The target is the retrotransposon gag domain-containing protein of Podarcis lilfordi.

Target sequence: MIQEKLRNHYAPKPSKIAARHAFYHRNQAEGESINNYTTALRQAAMHCEFRDLDDALMDRIVCGVRDIHLQRRLLAKPDLTLQKAIEEAVASEAAEHSAQEIRKASSPRLARKPVPVHHKEASSDEASSSEDDDVH

Starting binder sequence: SSDSEEQTVQFYELILKMLEQILKSPEVTPEERAKIRRLMRRAREYMKNGEPMTPEDYRELRAIIQKFERYIEEAQ

Predicted complex (target, then binder):
Amino acid sequence: MIQEKLRNHYAPKPSKIAARHAFYHRNQAEGESINNYTTALRQAAMHCEFRDLDDALMDRIVCGVRDIHLQRRLLAKPDLTLQKAIEEAVASEAAEHSAQEIRKASSPRLARKPVPVHHKEASSDEASSSEDDDVH
Amino acid sequence: SSDSEEQTVQFYELILKMLEQILKSPEVTPEERAKIRRLMRRAREYMKNGEPMTPEDYRELRAIIQKFERYIEEAQ
Repeated sequence: MIQEKLRNHYAPKPSKIAARHAFYHRNQAEGESINNYTTALRQAAMHCEFRDLDDALMDRIVCGVRDIHLQRRLLAKPDLTLQKAIEEAVASEAAEHSAQEIRKASSPRLARKPVPVHHKEASSDEASSSEDDDVH
Repeated sequence: SSDSEEQTVQFYELILKMLEQILKSPEVTPEERAKIRRLMRRAREYMKNGEPMTPEDYRELRAIIQKFERYIEEAQ
């Protein structure tokens, strides 16, 4: 107990500068939803001591969203707020998902339904190995 | 370089492109042109150093973009 207090007094504390550096460099990862990105940004902001947290989050979302067309729209949008930025980003994400579903529906039909395949069920995943990560 | 660095570079490239389109507008005053060119120089410096734009520069940038958004071509 006491040693923990002494360490906190004499050890380097996480600096506001280091926390802000991490926050300002946090971009949306591939496959990361807007809601998850926003949550991650709120977590990264915990030690940043921003005067206006919503304003800082709004600005970071504009700078860090993955979709360049969304980014352009947000940059030019008058009277942007955090809520409006998130709403626009969610709508853009939903539109992108719908466009992808339409393209899949006009492609090979096999994907229409998963039929249990009993190839020896061994699943010859000739995809062979390690895969799942980000695969989608 | 990493995927995140590529995103940051893309952001600054977008900014520079938007500001170049605004500079072509006849409605931009000489004072505004000087401000825009200064922001472009700072954006290039931030991009080379890999540092994010300061909040003050970002706010100034947003004000310019919003004022002249009608001169910025929509991406296709």

All the structures and outcomes described here were computed by a model, and none was measured in an experiment.

The first variant, P52W+Y58R, was predicted to bind much worse than the starting design. Binder P52 had rested against target Y24 and H25, and binder Y58 against target D59, C63 and L75. After the swaps, the model could not place the binder reliably. Either the bulky tryptophan or a charge on that partly nonpolar surface could have been responsible.

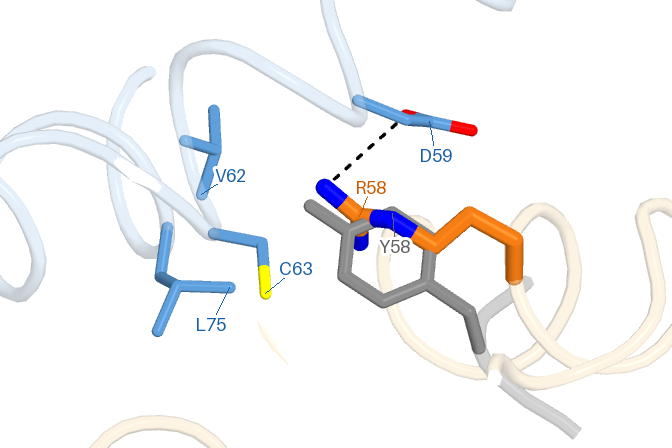
Y58R beside target D59, V62, C63 and L75, with the old side chain in gray, the new one in orange and target residues in blue. In every panel, a dashed line is a polar contact in that particular model; the text counts only contacts that most of the models share.

Q7E+L14Q was also expected to be a far weaker binder. In the binder's first helix, Q7 had hydrogen-bonded to target R66 and the backbone of target Q28, while L14 lay against target I68, Q71 and R72. Glutamate lacks glutamine's hydrogen-bond donor, and glutamine is more polar than leucine, but with no dependable pose, the two effects could not be separated.

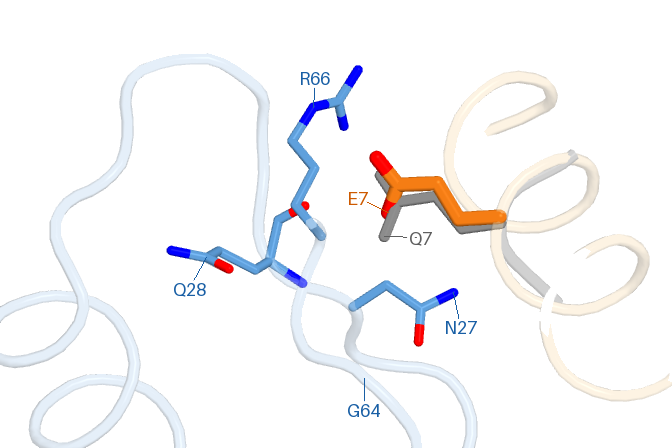
Q7E laid onto the earlier pose, with target N27, Q28, G64 and R66.

E51S+E73N, two swaps in binder loops, was computed to be unfavorable. Position 51 lost a faint contact with target H25, and neighboring binder P52 slipped off that histidine too. Position 73 gave up its backbone hydrogen bond to target R72. Since asparagine has the same backbone as glutamate, the loop may have shifted.

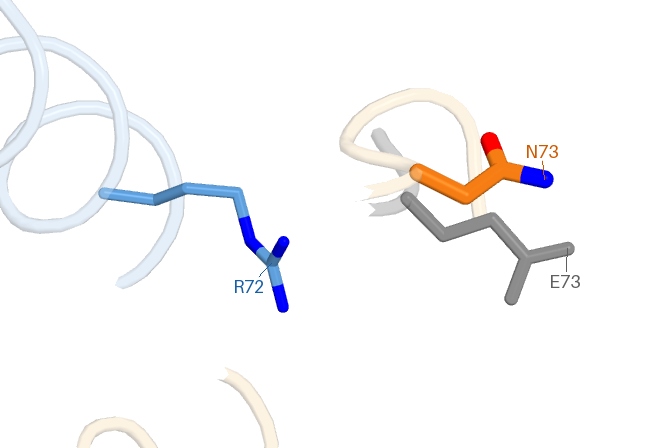
E73N next to target R72.

With Q7N+R62I, the binder was much less likely to bind, by the model, and had no trustworthy pose. Asparagine may have been too short for the bonds that binder Q7 made. In the third helix, binder R62 had hydrogen-bonded to the backbone of target L75 and K77, which an isoleucine side chain cannot do.

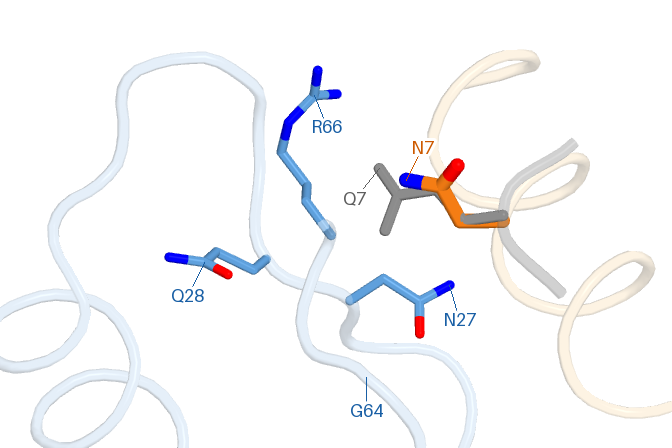
Q7N with target N27, Q28, G64 and R66.

E69D was predicted to be neutral. This third-helix position only grazed target A76 with either acid, so shortening it apparently cost little. Binder Y58 picked up a contact with target V62, but the starting design remained the working design.

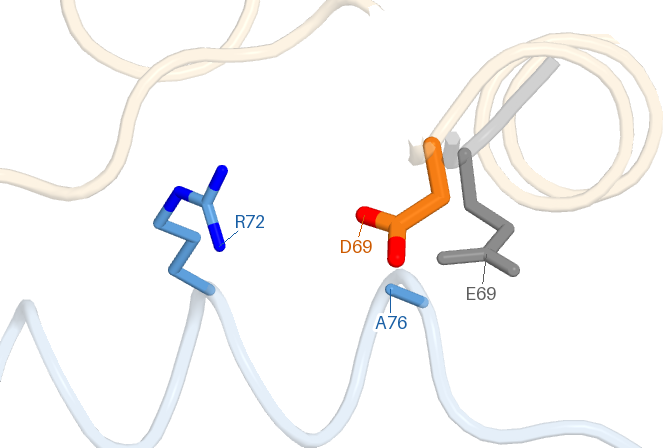
E69D near target R72 and A76.

E74D likewise left predicted binding about the same and was not kept. Both side chains, in the binder's tail, made only glancing contact with target R72.

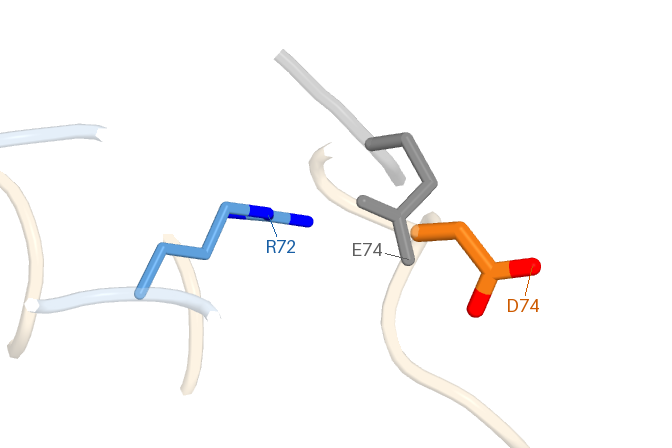
E74D beside target R72.

Y58S+I72L was computed to be highly unfavorable. Serine hydrogen-bonded to target D59 but gave up the tyrosine's packing, and binder L14 and M18 lost their contacts with target Q71 and L75, respectively. Binder position 72 hardly reached target R72 before or after. That made the loss of bulk at 58 the likelier cause, though it was not tested alone.

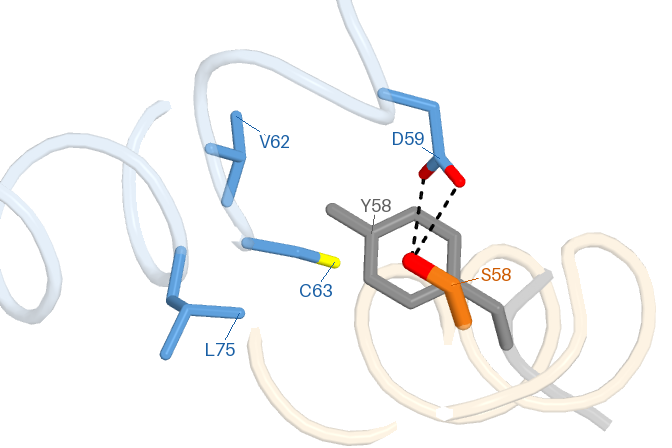
Y58S with target D59, V62, C63 and L75.

A75P was predicted to bind better and became the working design. Alanine in the binder's tail had only brushed target H69 and R72, whereas proline packed against R72. Its ring offers more nonpolar surface and restricts the backbone, which may have steadied the tail against the arginine.

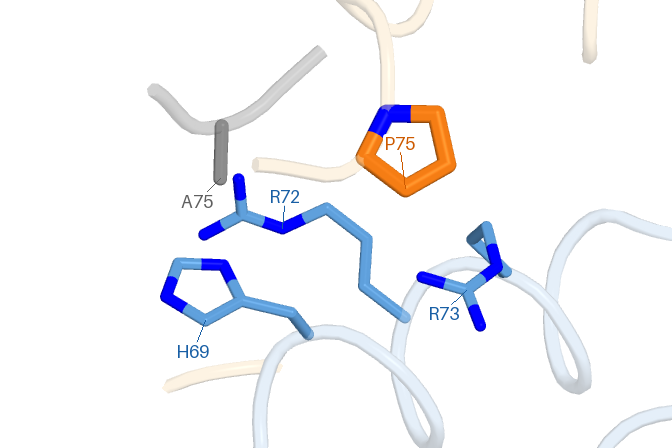
A75P, with the old binder laid onto the new pose, near target H69, R72 and R73.

Adding S4V to that design was predicted to be deleterious. Binder S4 had hydrogen-bonded to target N27 through both backbone and side chain. Valine, which has no hydroxyl, kept no stable contact, and binder F11 also came away from target L75. The small polar residue seemed to help anchor the start of the first helix.

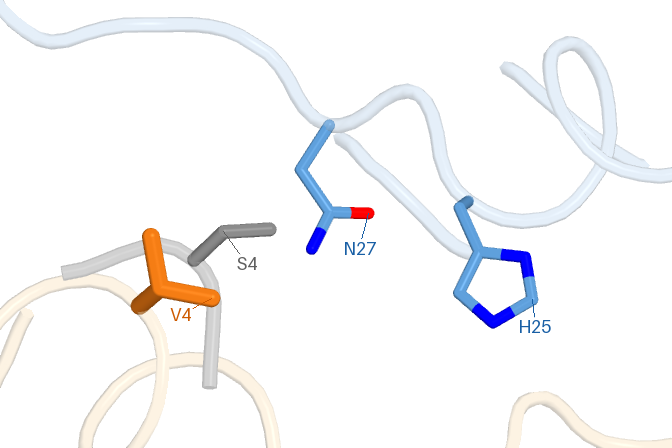
S4V near target H25 and N27.

L14T was expected to give a weaker binder. Leucine had spanned target I68, Q71, R72 and L75, while threonine reached only R72. Binder Q10 gained a contact with target I68, but binder M18 lost its own with R72. Threonine was probably too short and polar to cover this patch.

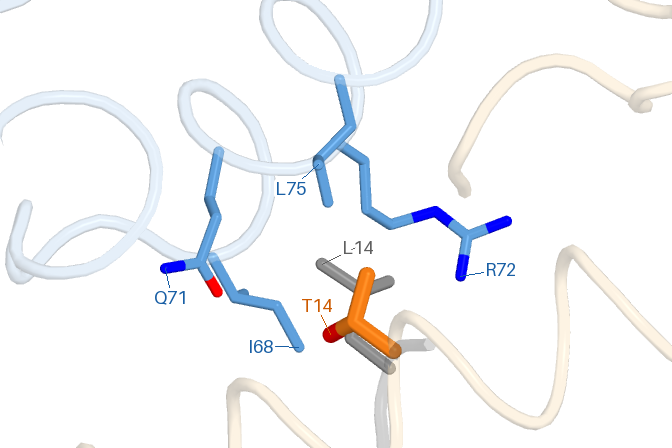
L14T against target I68, Q71, R72 and L75.

The model rated L14P+Y58F much less likely to bind. Phenylalanine kept the tyrosine's packing on target D59, V62, C63 and L75, but proline made only a faint contact with target I68. Farther along the first helix, binder D3 lost its salt bridge to target R66, and binder S4 its bonds to target N27. This pattern suggested that proline had disturbed the helix, although the swaps were not separated.

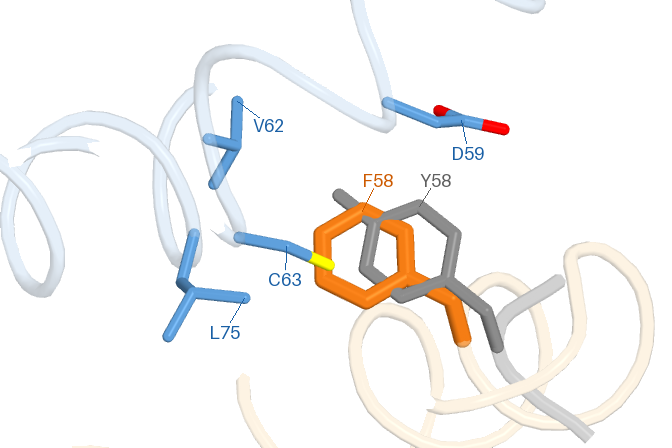
Y58F with target D59, V62, C63 and L75.

F11M+R59K was predicted to be strongly deleterious. In the first helix, methionine retained the phenylalanine's contacts with target C63 and Q71 but missed L75. Binder position 59 had no lasting contact either way. Binder Q7 moved its backbone-directed bonding from target Q28 to G64 and V65, and binder R62 left target L80 and paired with target D59. Losing the aromatic ring may have reseated the binder, though the lysine could not be ruled out.

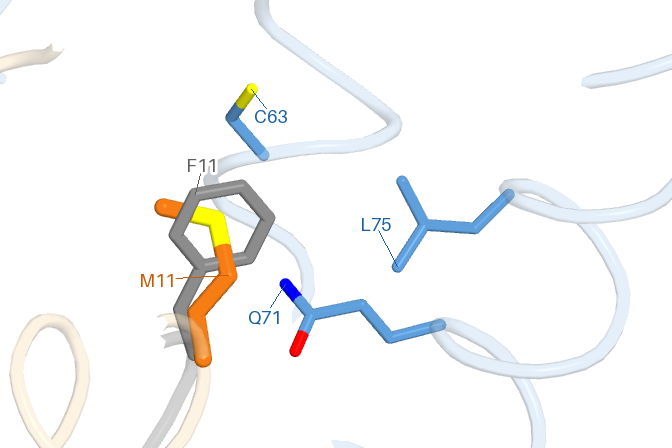
F11M beside target C63, Q71 and L75.

E69S made no real difference to predicted binding and was set aside. Serine skimmed target A76 just as glutamate had. Binder R62 traded contacts with target K77 and L80 for a salt bridge to target D59, and binder M18 left target R72, with no evident net effect.

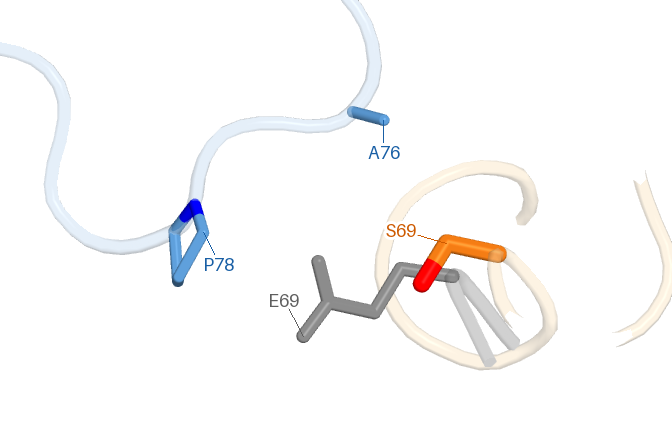
E69S near target A76 and P78.

Y58D was predicted to bind far worse, and the model found no convincing placement for it. This swap isolated binder position 58. Aspartate removed the ring that had covered target V62, C63 and L75 and would have put a negative charge beside target D59, so both lost packing and repulsion were plausible causes.

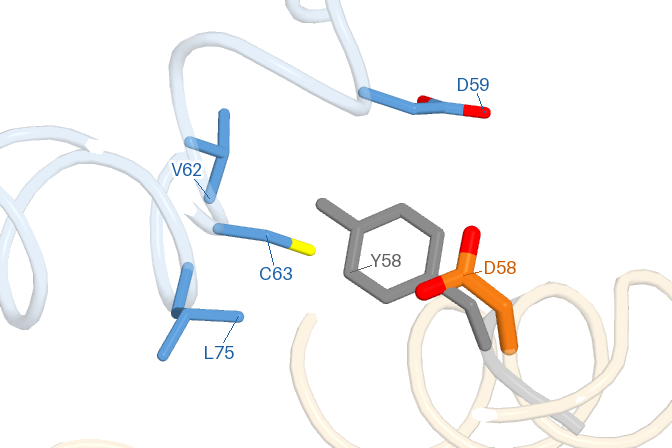
Y58D laid onto the earlier pose, with target D59, V62, C63 and L75.

Y58L+E69D was expected to be a stronger binder, and both swaps joined A75P in the working design. Leucine packed on target D59 and C63, giving up V62 and L75 but keeping the position nonpolar. Binder D69 formed a salt bridge with target R72, where glutamate had merely grazed target A76, and binder Q10 and P75 both gained contact with target I68. The smaller leucine may have let the binder settle differently. E69D had been neutral before A75P was present and Y58L was never tried alone, so neither could take sole credit.

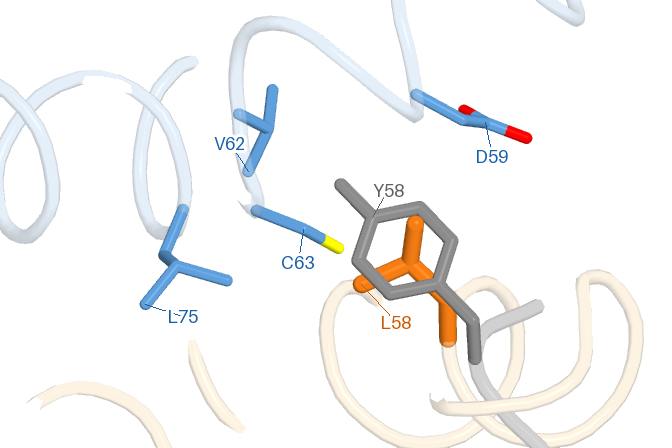
Y58L against target D59, V62, C63 and L75.

On this new background, E74D was again predicted to be neutral. Binder E74 now formed a salt bridge with target R72, and aspartate preserved it, suggesting that either length of acid would serve.

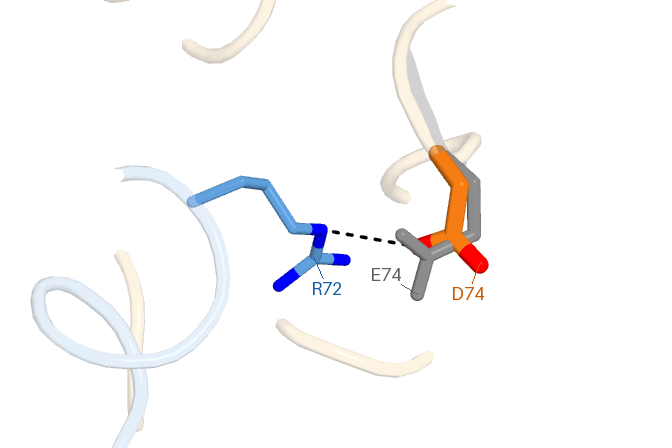
E74D with target R72.

K48R+E74D was computed to be neither favorable nor unfavorable, so the working design stood. Position 48, in the binder's second helix, had no consistent target contact as lysine or arginine, and binder D74 again held the salt bridge to target R72.

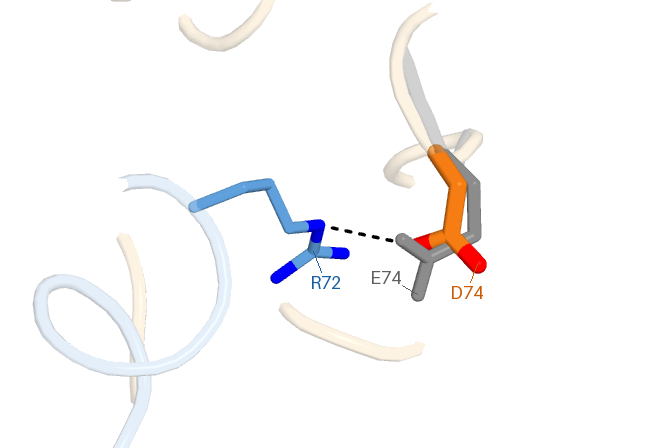
E74D next to target R72.

M18R was expected to be a much weaker binder and could not be placed with confidence. Methionine in the binder's first helix had packed against target R72. Arginine would have brought a second positive charge to that spot, so repulsion was a likely explanation.

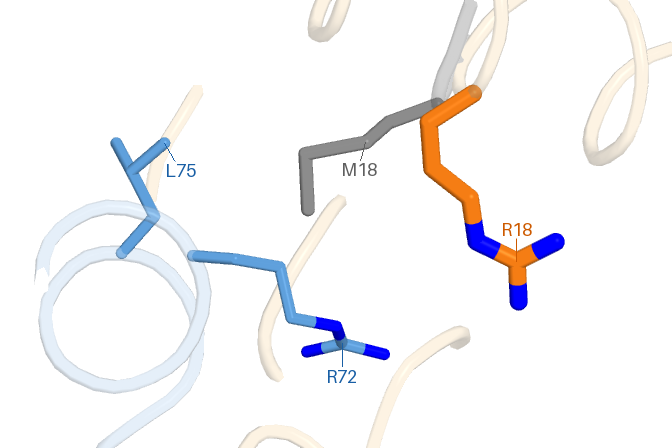
M18R laid onto the earlier pose, with target R72 and L75.

The best design overall carried Y58L+E69D+A75P. It was predicted to bind far better than the starting design, with a confidently modelled interface.

Final binder sequence: SSDSEEQTVQFYELILKMLEQILKSPEVTPEERAKIRRLMRRAREYMKNGEPMTPEDLRELRAIIQKFDRYIEEPQ

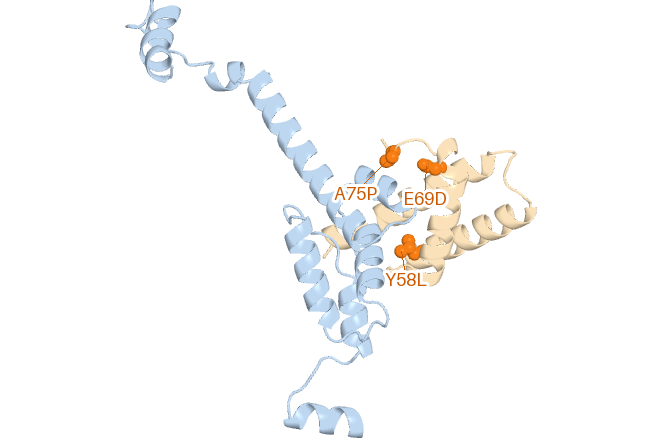
The final complex, with the target in pale blue, the binder in pale orange and the side chains that differ from the start as orange spheres.

Against this target, the predictions favored a polar anchor at the start of the first helix, with binder S4, Q7 and T8 hydrogen-bonding around target N27, Q28 and R66, and binder D3 pairing with that arginine. They favored sizeable nonpolar side chains in the middle: binder F11 on target C63 and Q71, binder L14 and M18 on target R72, and leucine at binder 58 on target D59 and C63. Binder P52 rested on target Y24 and H25, while binder R62 and Q66 bonded to the target backbone between L74 and K77. The evidence for Q7, F11, P52 and R62 came only from paired swaps, and D3, T8 and Q66 were never varied.

Around target R72, the model preferred proline at binder 75, and the best design added salt bridges from acids at 69 and 74, with either acid tolerated at 74. The predictions argued against valine at binder 4, short or polar residues at 14, a positive charge at 18, and an acid at 58. Less directly, they also disfavored proline at 14 and serine or arginine at 58.